# Fitting a minibinder to a DUF2325 domain

The starting design is a 91-residue minibinder that sits against a strand and a helix of a bacterial DUF2325 domain-containing protein.

Target sequence: MSIILVGGMDRLGEQYLKEAKKQGMNLRIFSRAEQNMGSKIRHADAVVIFTNKVSHQARNEAVSAAKKQGIPVFMHHACGVCTLRECLNCVSLIQQQPASAICSQSGKEAQT

Starting design: SEKRIIEFFKKLLKNPNFFDFIYLGNLGIEIAIPDGASPEKRKAIIRYSFGIPISEEDYEYLKKIPEFLPSEKERKILNKYYKKIKEEESQ

Predicted complex (target, then binder):
């Protein structure tokens, strides 16, 4: 499951990545406005936006790009690791990937 | 699955102040909160979106922010999930 985080604190980047990995998710973090946001979120399963640490322009571009591609958006005003944890829990409910399956499927279980 | 979507909406109704914006295109819904809205006003927007009764005072507030209110189609979708939540709670 691929997640994009827009915004957040730079000093928390490794903690954000660890939290996503614990839930079996691949996290990409864009702390600033990005050109071609549409191509950058293309294969993402959800977009999480932390508005406290992101420009208005970056927020609006991310929302617009995600809506064009039918990708779920979850926006929150805080930017803590616990906030990300709860956001990712909500993503797993909507994308139908059970959190309990995270560790058992991390090995790619490519049994033919 | 519908059960996981119901669980998500349960969490949202238990903590209506958590998200500032939710877009779920697959379900045909969007929930937006005005910048700086108080906790009580955030709760009123969420309750109204699900078709849950709100006070007359809250309804007067909502009349002032029509651009943040769900469409009638979206309210029907959300109310369907609310009724399923209520059915689960009564069992």
């Amino acid at each position: 499951m691929s997640i994009i985080l827009v915004g957040g604190m730079d000093r928390l980047g490794e903690q954000y990545l660890k939290e996503a990995k614990k839930q079996g998710m691949n996290l990409r973090i864009f702390s600033r406005a990005e050109q071609n946001m549409g191509s950058k979120i293309r294969h993402a399963d959800a977009v999480v936006i932390f508005t406290n640490k992101v420009s208005h322009q970056a927020r609006n571009e991310a929302v617009s790009a995600a809506k064009k591609q039918g990708i779920p958006v979850f926006m929150h005003h805080a930017c803590g690791v616990c906030t990300l944890r709860e956001c990712l829990n909500c993503v797993s409910l909507i994308q139908q990937q059970p959190a309990s399956a995270i560790c058992s499927q991390s090995g790619k279980e490519a049994q033919t | 699955s519908e059960k996981r979507i119901i669980e998500f909406f349960k969490k949202l109704l238990k903590n209506p102040n958590f998200f500032d914006f939710i877009y779920l295109g697959n379900l045909g819904i969007e929930i937006a909160i005005p910048d700086g809205a108080s906790p009580e006003k955030r709760k009123a927007i969420i309750r109204y979106s699900f078709g849950i009764p709100i006070s007359e005072e809250d309804y007067e507030y909502l009349k002032k922010i029509p651009e943040f209110l769900p469409s009638e189609k979206e309210r029907k979708i959300l109310n369907k999930y609310y009724k399923k939540i209520k059915e689960e709670e009564s069992q």

Every structure and change in binding described here is a computational prediction, not a measurement.

The binder's first strand pairs with the target's, with backbone hydrogen bonds from D20 and F21 to target M75 and from Y23 to target V73. Its first helix sets F8 among target F74, C90, L93 and I94, while the connecting loop contributes F18 and F19. Salt bridges join binder K11 to target E86 and binder E30 to target K67.

## The connecting loop and second strand

Trial 1, F18D+F19Y, is predicted to impair binding severely relative to the start. Aspartate keeps the backbone hydrogen bond to target H76 but gives up F18's packing against H76, E86 and C87. Tyrosine still meets target F74 and trades C90 for H76. A negative charge near target E86 may be unwelcome, though either edit could be responsible.

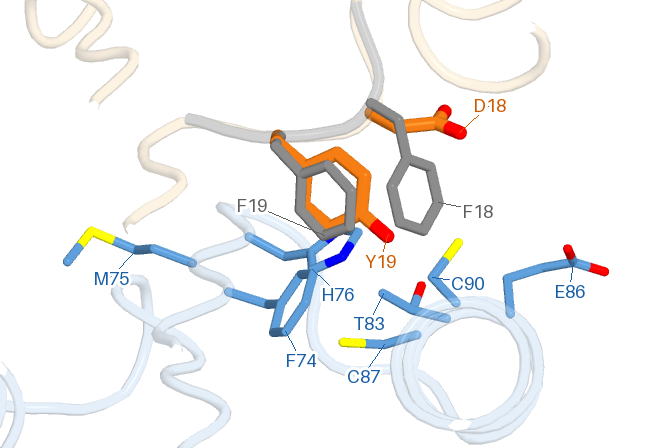
F18D+F19Y, with old side chains in gray, new ones in orange, and target residues including F74, H76 and E86 in blue. Here and below, any dashes link polar atoms that lie close in one sampled model; the description keeps to bonds found in a majority of the models.

Trial 2, A32S, scores above the start and becomes the current lead. Neither alanine nor serine makes lasting contact with the target from this second-strand position. Elsewhere, binder I22 now meets target F74 and binder L24 meets target P72, so the benefit may be indirect.

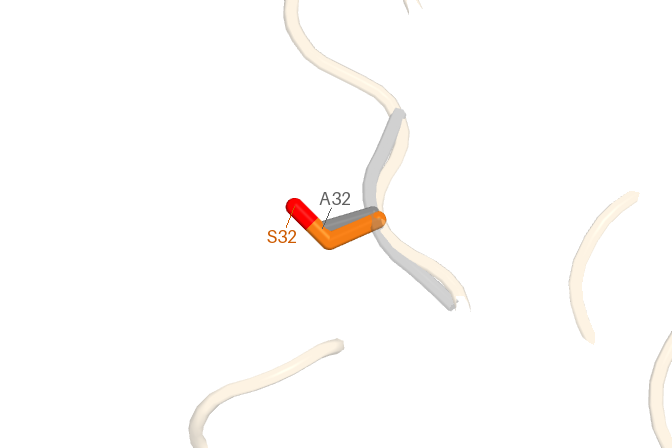
A32S, with no target residue near enough to draw.

Trial 3, F19L, brings a large predicted loss against the current lead. F19 rests on target F74 and C90, but the variant cannot be placed reliably, leaving the smaller leucine's contacts and the cause uncertain.

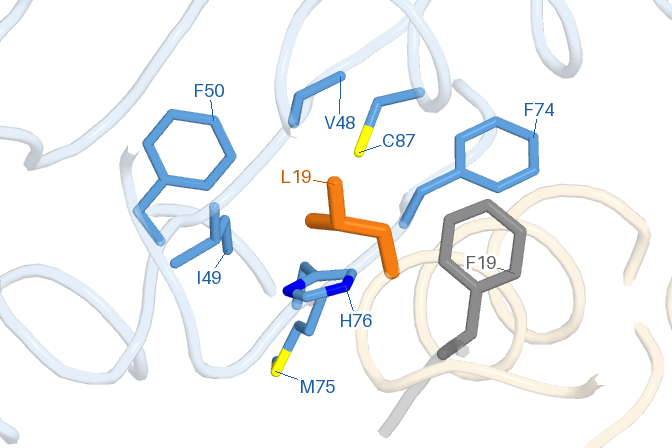
F19L overlaid on the earlier design's pose, near target F74, M75, H76 and C87.

## The paired strand and first helix

In trial 4, R4E+D20V scores below the current lead. Helix position 4 still touches target L93 despite the charge reversal. Valine preserves the strand pairing with target M75 but loses D20's hydrogen bonds to target H77. Its nonpolar side chain cannot replace them, a plausible cost, although R4E may contribute.

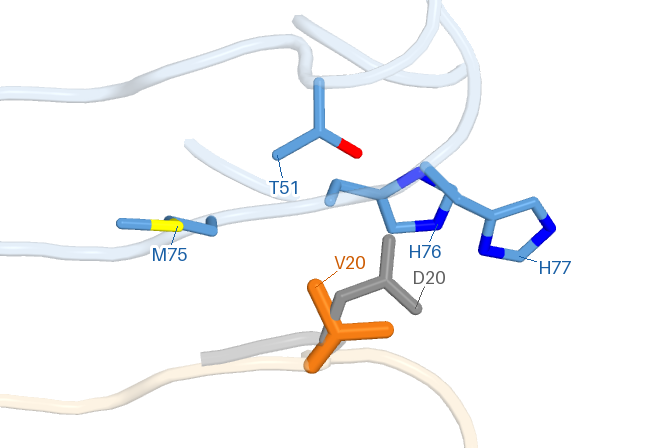
D20V beside target M75, H76 and H77.

Trial 5, F8V+D20E, is predicted to impair binding greatly. Valine shrinks the side chain that fills the patch around target F74 and L93, and glutamate lengthens the one that bonds to target H77. Either could spoil the fit, but there is no dependable bound structure to check.

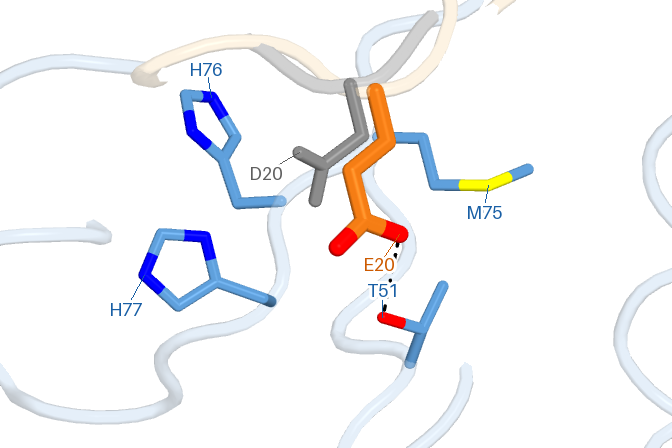
D20E with target M75, H76 and H77.

Trial 6, F21W+R42Y, scores far below the current lead. Tryptophan retains F21's contacts with target V63, V73 and M75 and adds K67. In the binder's second helix, tyrosine loses R42's glancing contact with target H77. These small differences do not explain so large a drop.

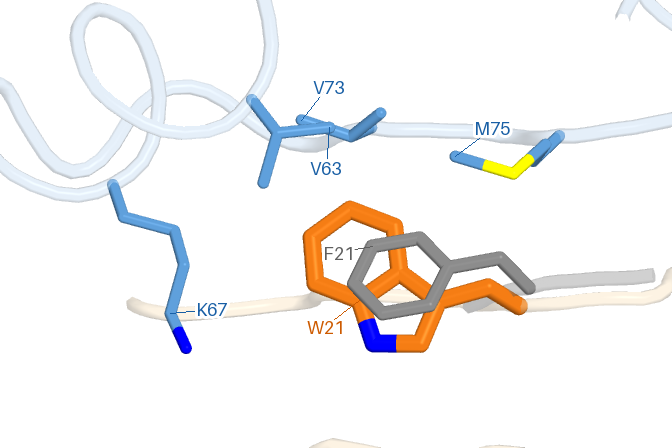
F21W among target V63, K67, V73 and M75.

## Around target H76 and K67

Trial 7, R4K+F18L, yields a predicted gain, and both edits join A32S in the current lead. Lysine keeps contact with target L93 and also reaches Q96. Leucine holds the backbone hydrogen bond to target H76, while its packing narrows to E86.

Binder N17 gains a backbone hydrogen bond to target H76, and binder D35 a salt bridge with target R59. Binder D20 and L24 stop packing against target M75 and P72, respectively. The new polar contacts may outweigh the lost packing, but neither edit can be credited alone.

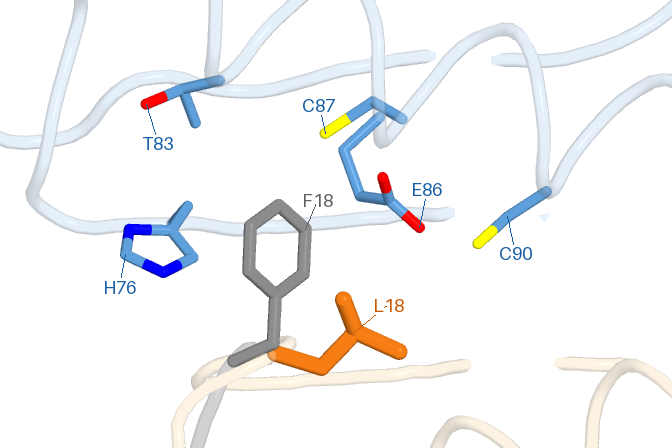
F18L near target H76, E86, C87 and C90.

Trial 8, E30D, gives a large predicted loss. On the second strand, E30 forms the salt bridge with target K67. Aspartate has the same charge but is one carbon shorter, so it may not reach. That remains a guess, since the variant's placement is uncertain.

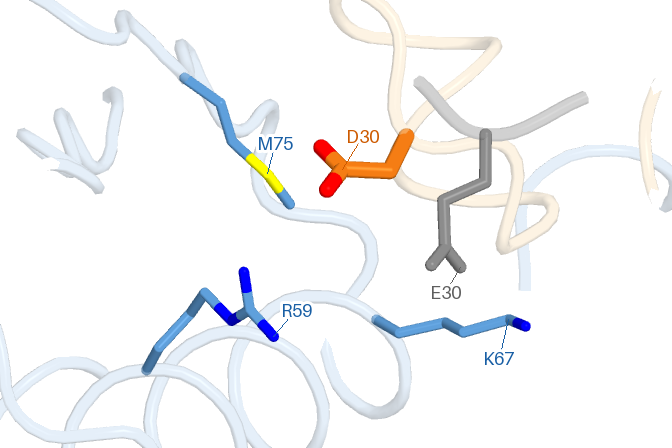
E30D with target R59, K67 and M75.

In trial 9, N17T scores far below the current lead. N17 makes a backbone hydrogen bond to target H76, and threonine, which branches close to the backbone, might favor another loop shape. No trustworthy pose emerges to confirm this.

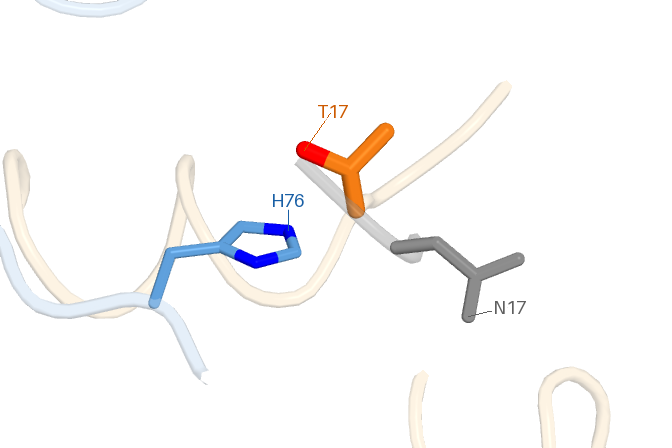
N17T superimposed on the earlier design's pose, beside target H76.

## Beside target H77

Trial 10, F19Y+D20V, is predicted to impair binding sharply. Tyrosine stays on target F74 but leaves C87 and C90 for H76, perhaps because its hydroxyl suits that nonpolar surface poorly. Valine again forfeits the hydrogen bonds to target H77. Binder K11 swaps its salt bridge with target E86 for a hydrogen bond to target N89, and target H76 loses its bond to binder N17 while gaining contact with binder L18.

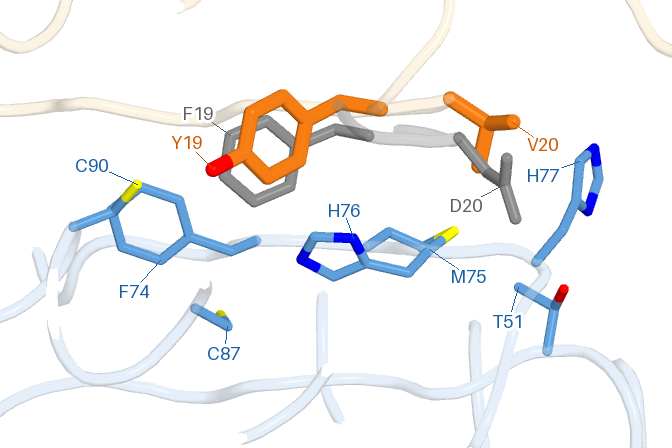
F19Y+D20V alongside target F74, M75, H76, H77 and C90.

For trial 11, S1T+D20N, the predicted loss is large. The binder's first residue only grazes target Q96 either way. Asparagine keeps the hydrogen bonds to target M75 and H77 but no longer packs against H76 and H77. Aspartate's charge or precise fit may therefore matter beyond hydrogen bonding, though S1T cannot be excluded.

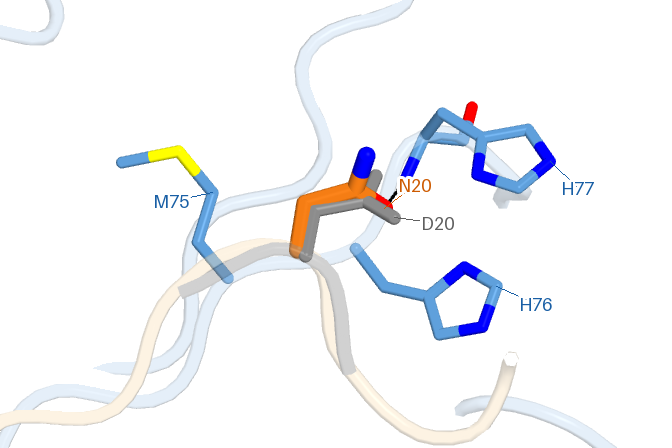
D20N next to target M75, H76 and H77.

## The edges of the interface

Trial 12, K4L+D35N, scores about level with the current lead and is not carried forward. Leucine lies against target L93 and Q96, as lysine does. Neutralizing loop residue D35 removes the salt bridge to target R59, and binder F21 loses touch with target V63. Those contacts may be dispensable, or leucine may compensate.

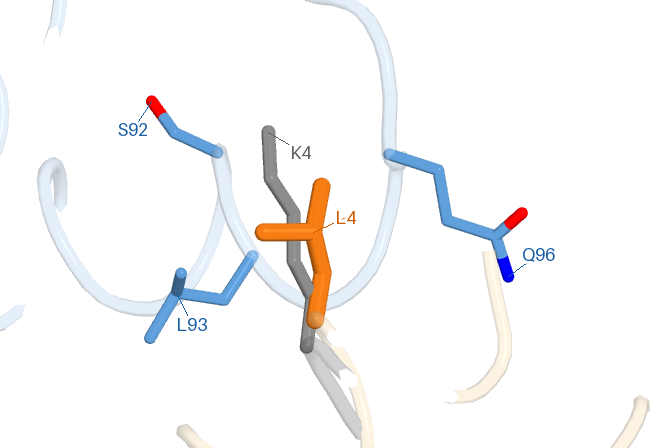
K4L beside target S92, L93 and Q96.

Trial 13, I5K+R42K, produces a steep predicted loss. Helix position 5 goes from skimming target L93 to resting against I94, while position 42 remains marginal at target H77. Binder L24 regains target P72, but the salt bridges to target E86 and R59 disappear, as does binder D20's packing against target H76. A charge beside nonpolar target I94 could be unsettling the helix.

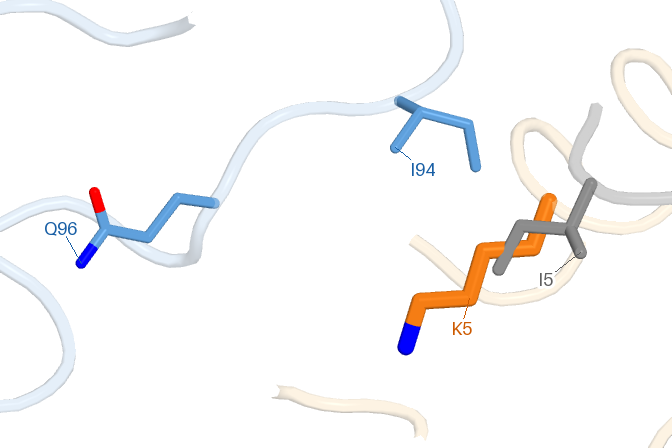
I5K with target I94 and Q96.

Trial 14, E30F+R42N, scores far below the current lead. Phenylalanine lies against target K67 but cannot pair with its charge, and N42 has no persistent target contact. Binder F21 also loses target V63, and binder D35 its bridge to target R59. Together with E30D, this suggests that position 30 needs both charge and reach.

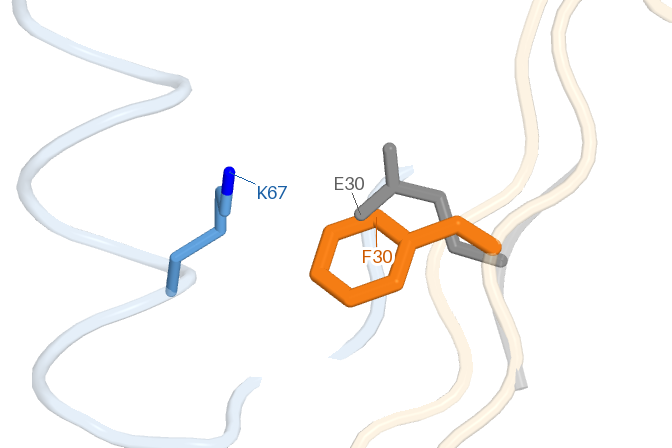
E30F near target K67, with the old binder overlaid on the new pose.

## The loops flanking the paired strand

Trial 15, F19L+G25P, is predicted to improve binding, and both edits enter the current lead. Leucine keeps target F74 but releases C87 and C90. Where glycine had no stable contact, proline settles against target G70, I71 and P72, and its ring may also stiffen the loop. F19L alone fared badly in trial 3, which makes proline the tempting explanation. However, R4K+F18L has since changed the background, and G25P is not tested alone.

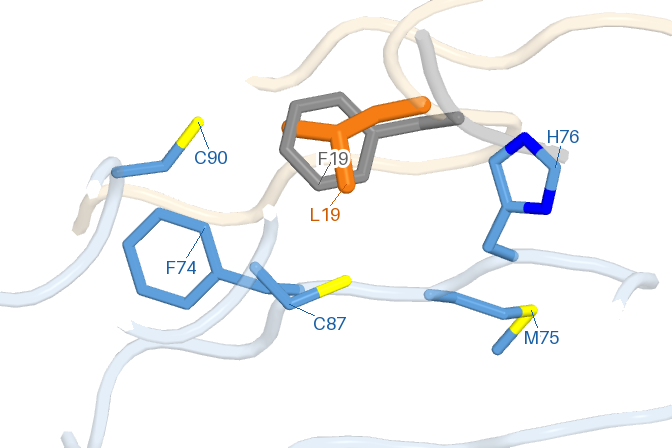
F19L among target F74, H76, C87 and C90.

Trial 16, L18E+R42A, brings a large predicted loss. Position 18 leaves target E86 and C90, forming backbone hydrogen bonds to target H76 and H77 and touching A78. Alanine drops R42's faint contact with target H77. Binder I5, N17 and D20 pick up contacts, but binder E7 loses target L93, and binder F8 loses target L93 and I94. As with F18D, repulsion from target E86 is a plausible cause.

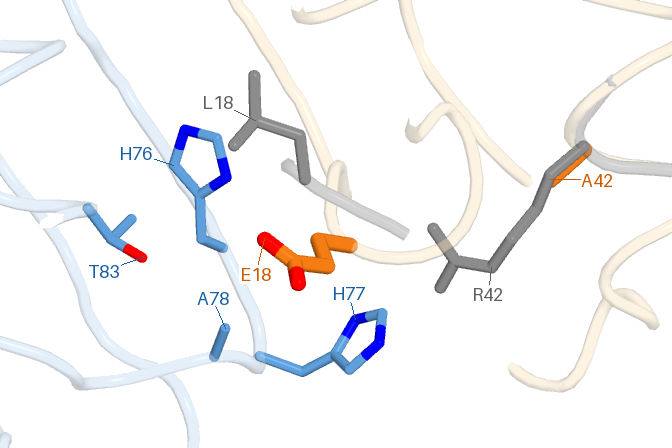
L18E+R42A near target H76, H77 and A78, with the old binder overlaid on the new pose.

## What this target wants

The best design comes from trial 15. It carries R4K+F18L+F19L+G25P+A32S and is predicted to bind far better than the start, with a confidently modelled interface.

Final design: SEKKIIEFFKKLLKNPNLLDFIYLPNLGIEISIPDGASPEKRKAIIRYSFGIPISEEDYEYLKKIPEFLPSEKERKILNKYYKKIKEEESQ

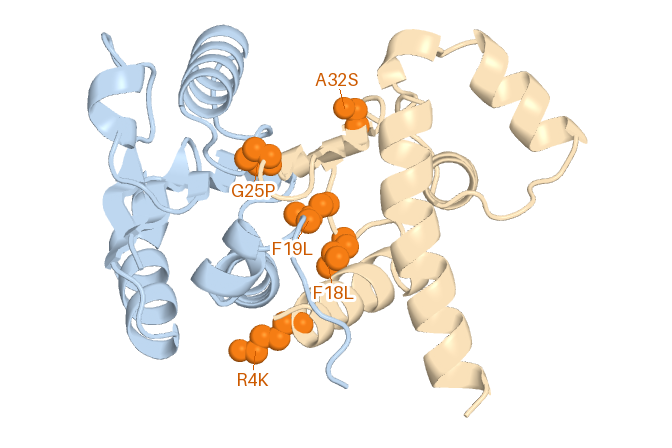
The final complex, with the target in pale blue, the binder in pale orange, and side chains that differ from the start as orange spheres.

The predictions favor a binder that pairs D20, F21 and Y23 with the target strand at V73 and M75, and covers the nonpolar patch around target F74 and I94 with F8 and L24. Binder positions 18 and 19 do best with hydrophobic side chains, although leucine at 19 succeeds only in a design that also has L18 and P25. That proline extends the interface onto target G70, I71 and P72. Serine at binder position 32 seems to help indirectly, and position 4 appears fairly tolerant.

The favored polar contacts are binder D20 with target H77, binder N17 with target H76, and the salt bridges from binder K11 and E30 to target E86 and K67. The predictions argue against shortening binder E30 or putting threonine at 17. Less directly, because the edits came in pairs, they disfavor acids at 18, tyrosine at 19, lysine at 5, valine at 8, tryptophan at 21, phenylalanine at 30, and replacing D20 or R42.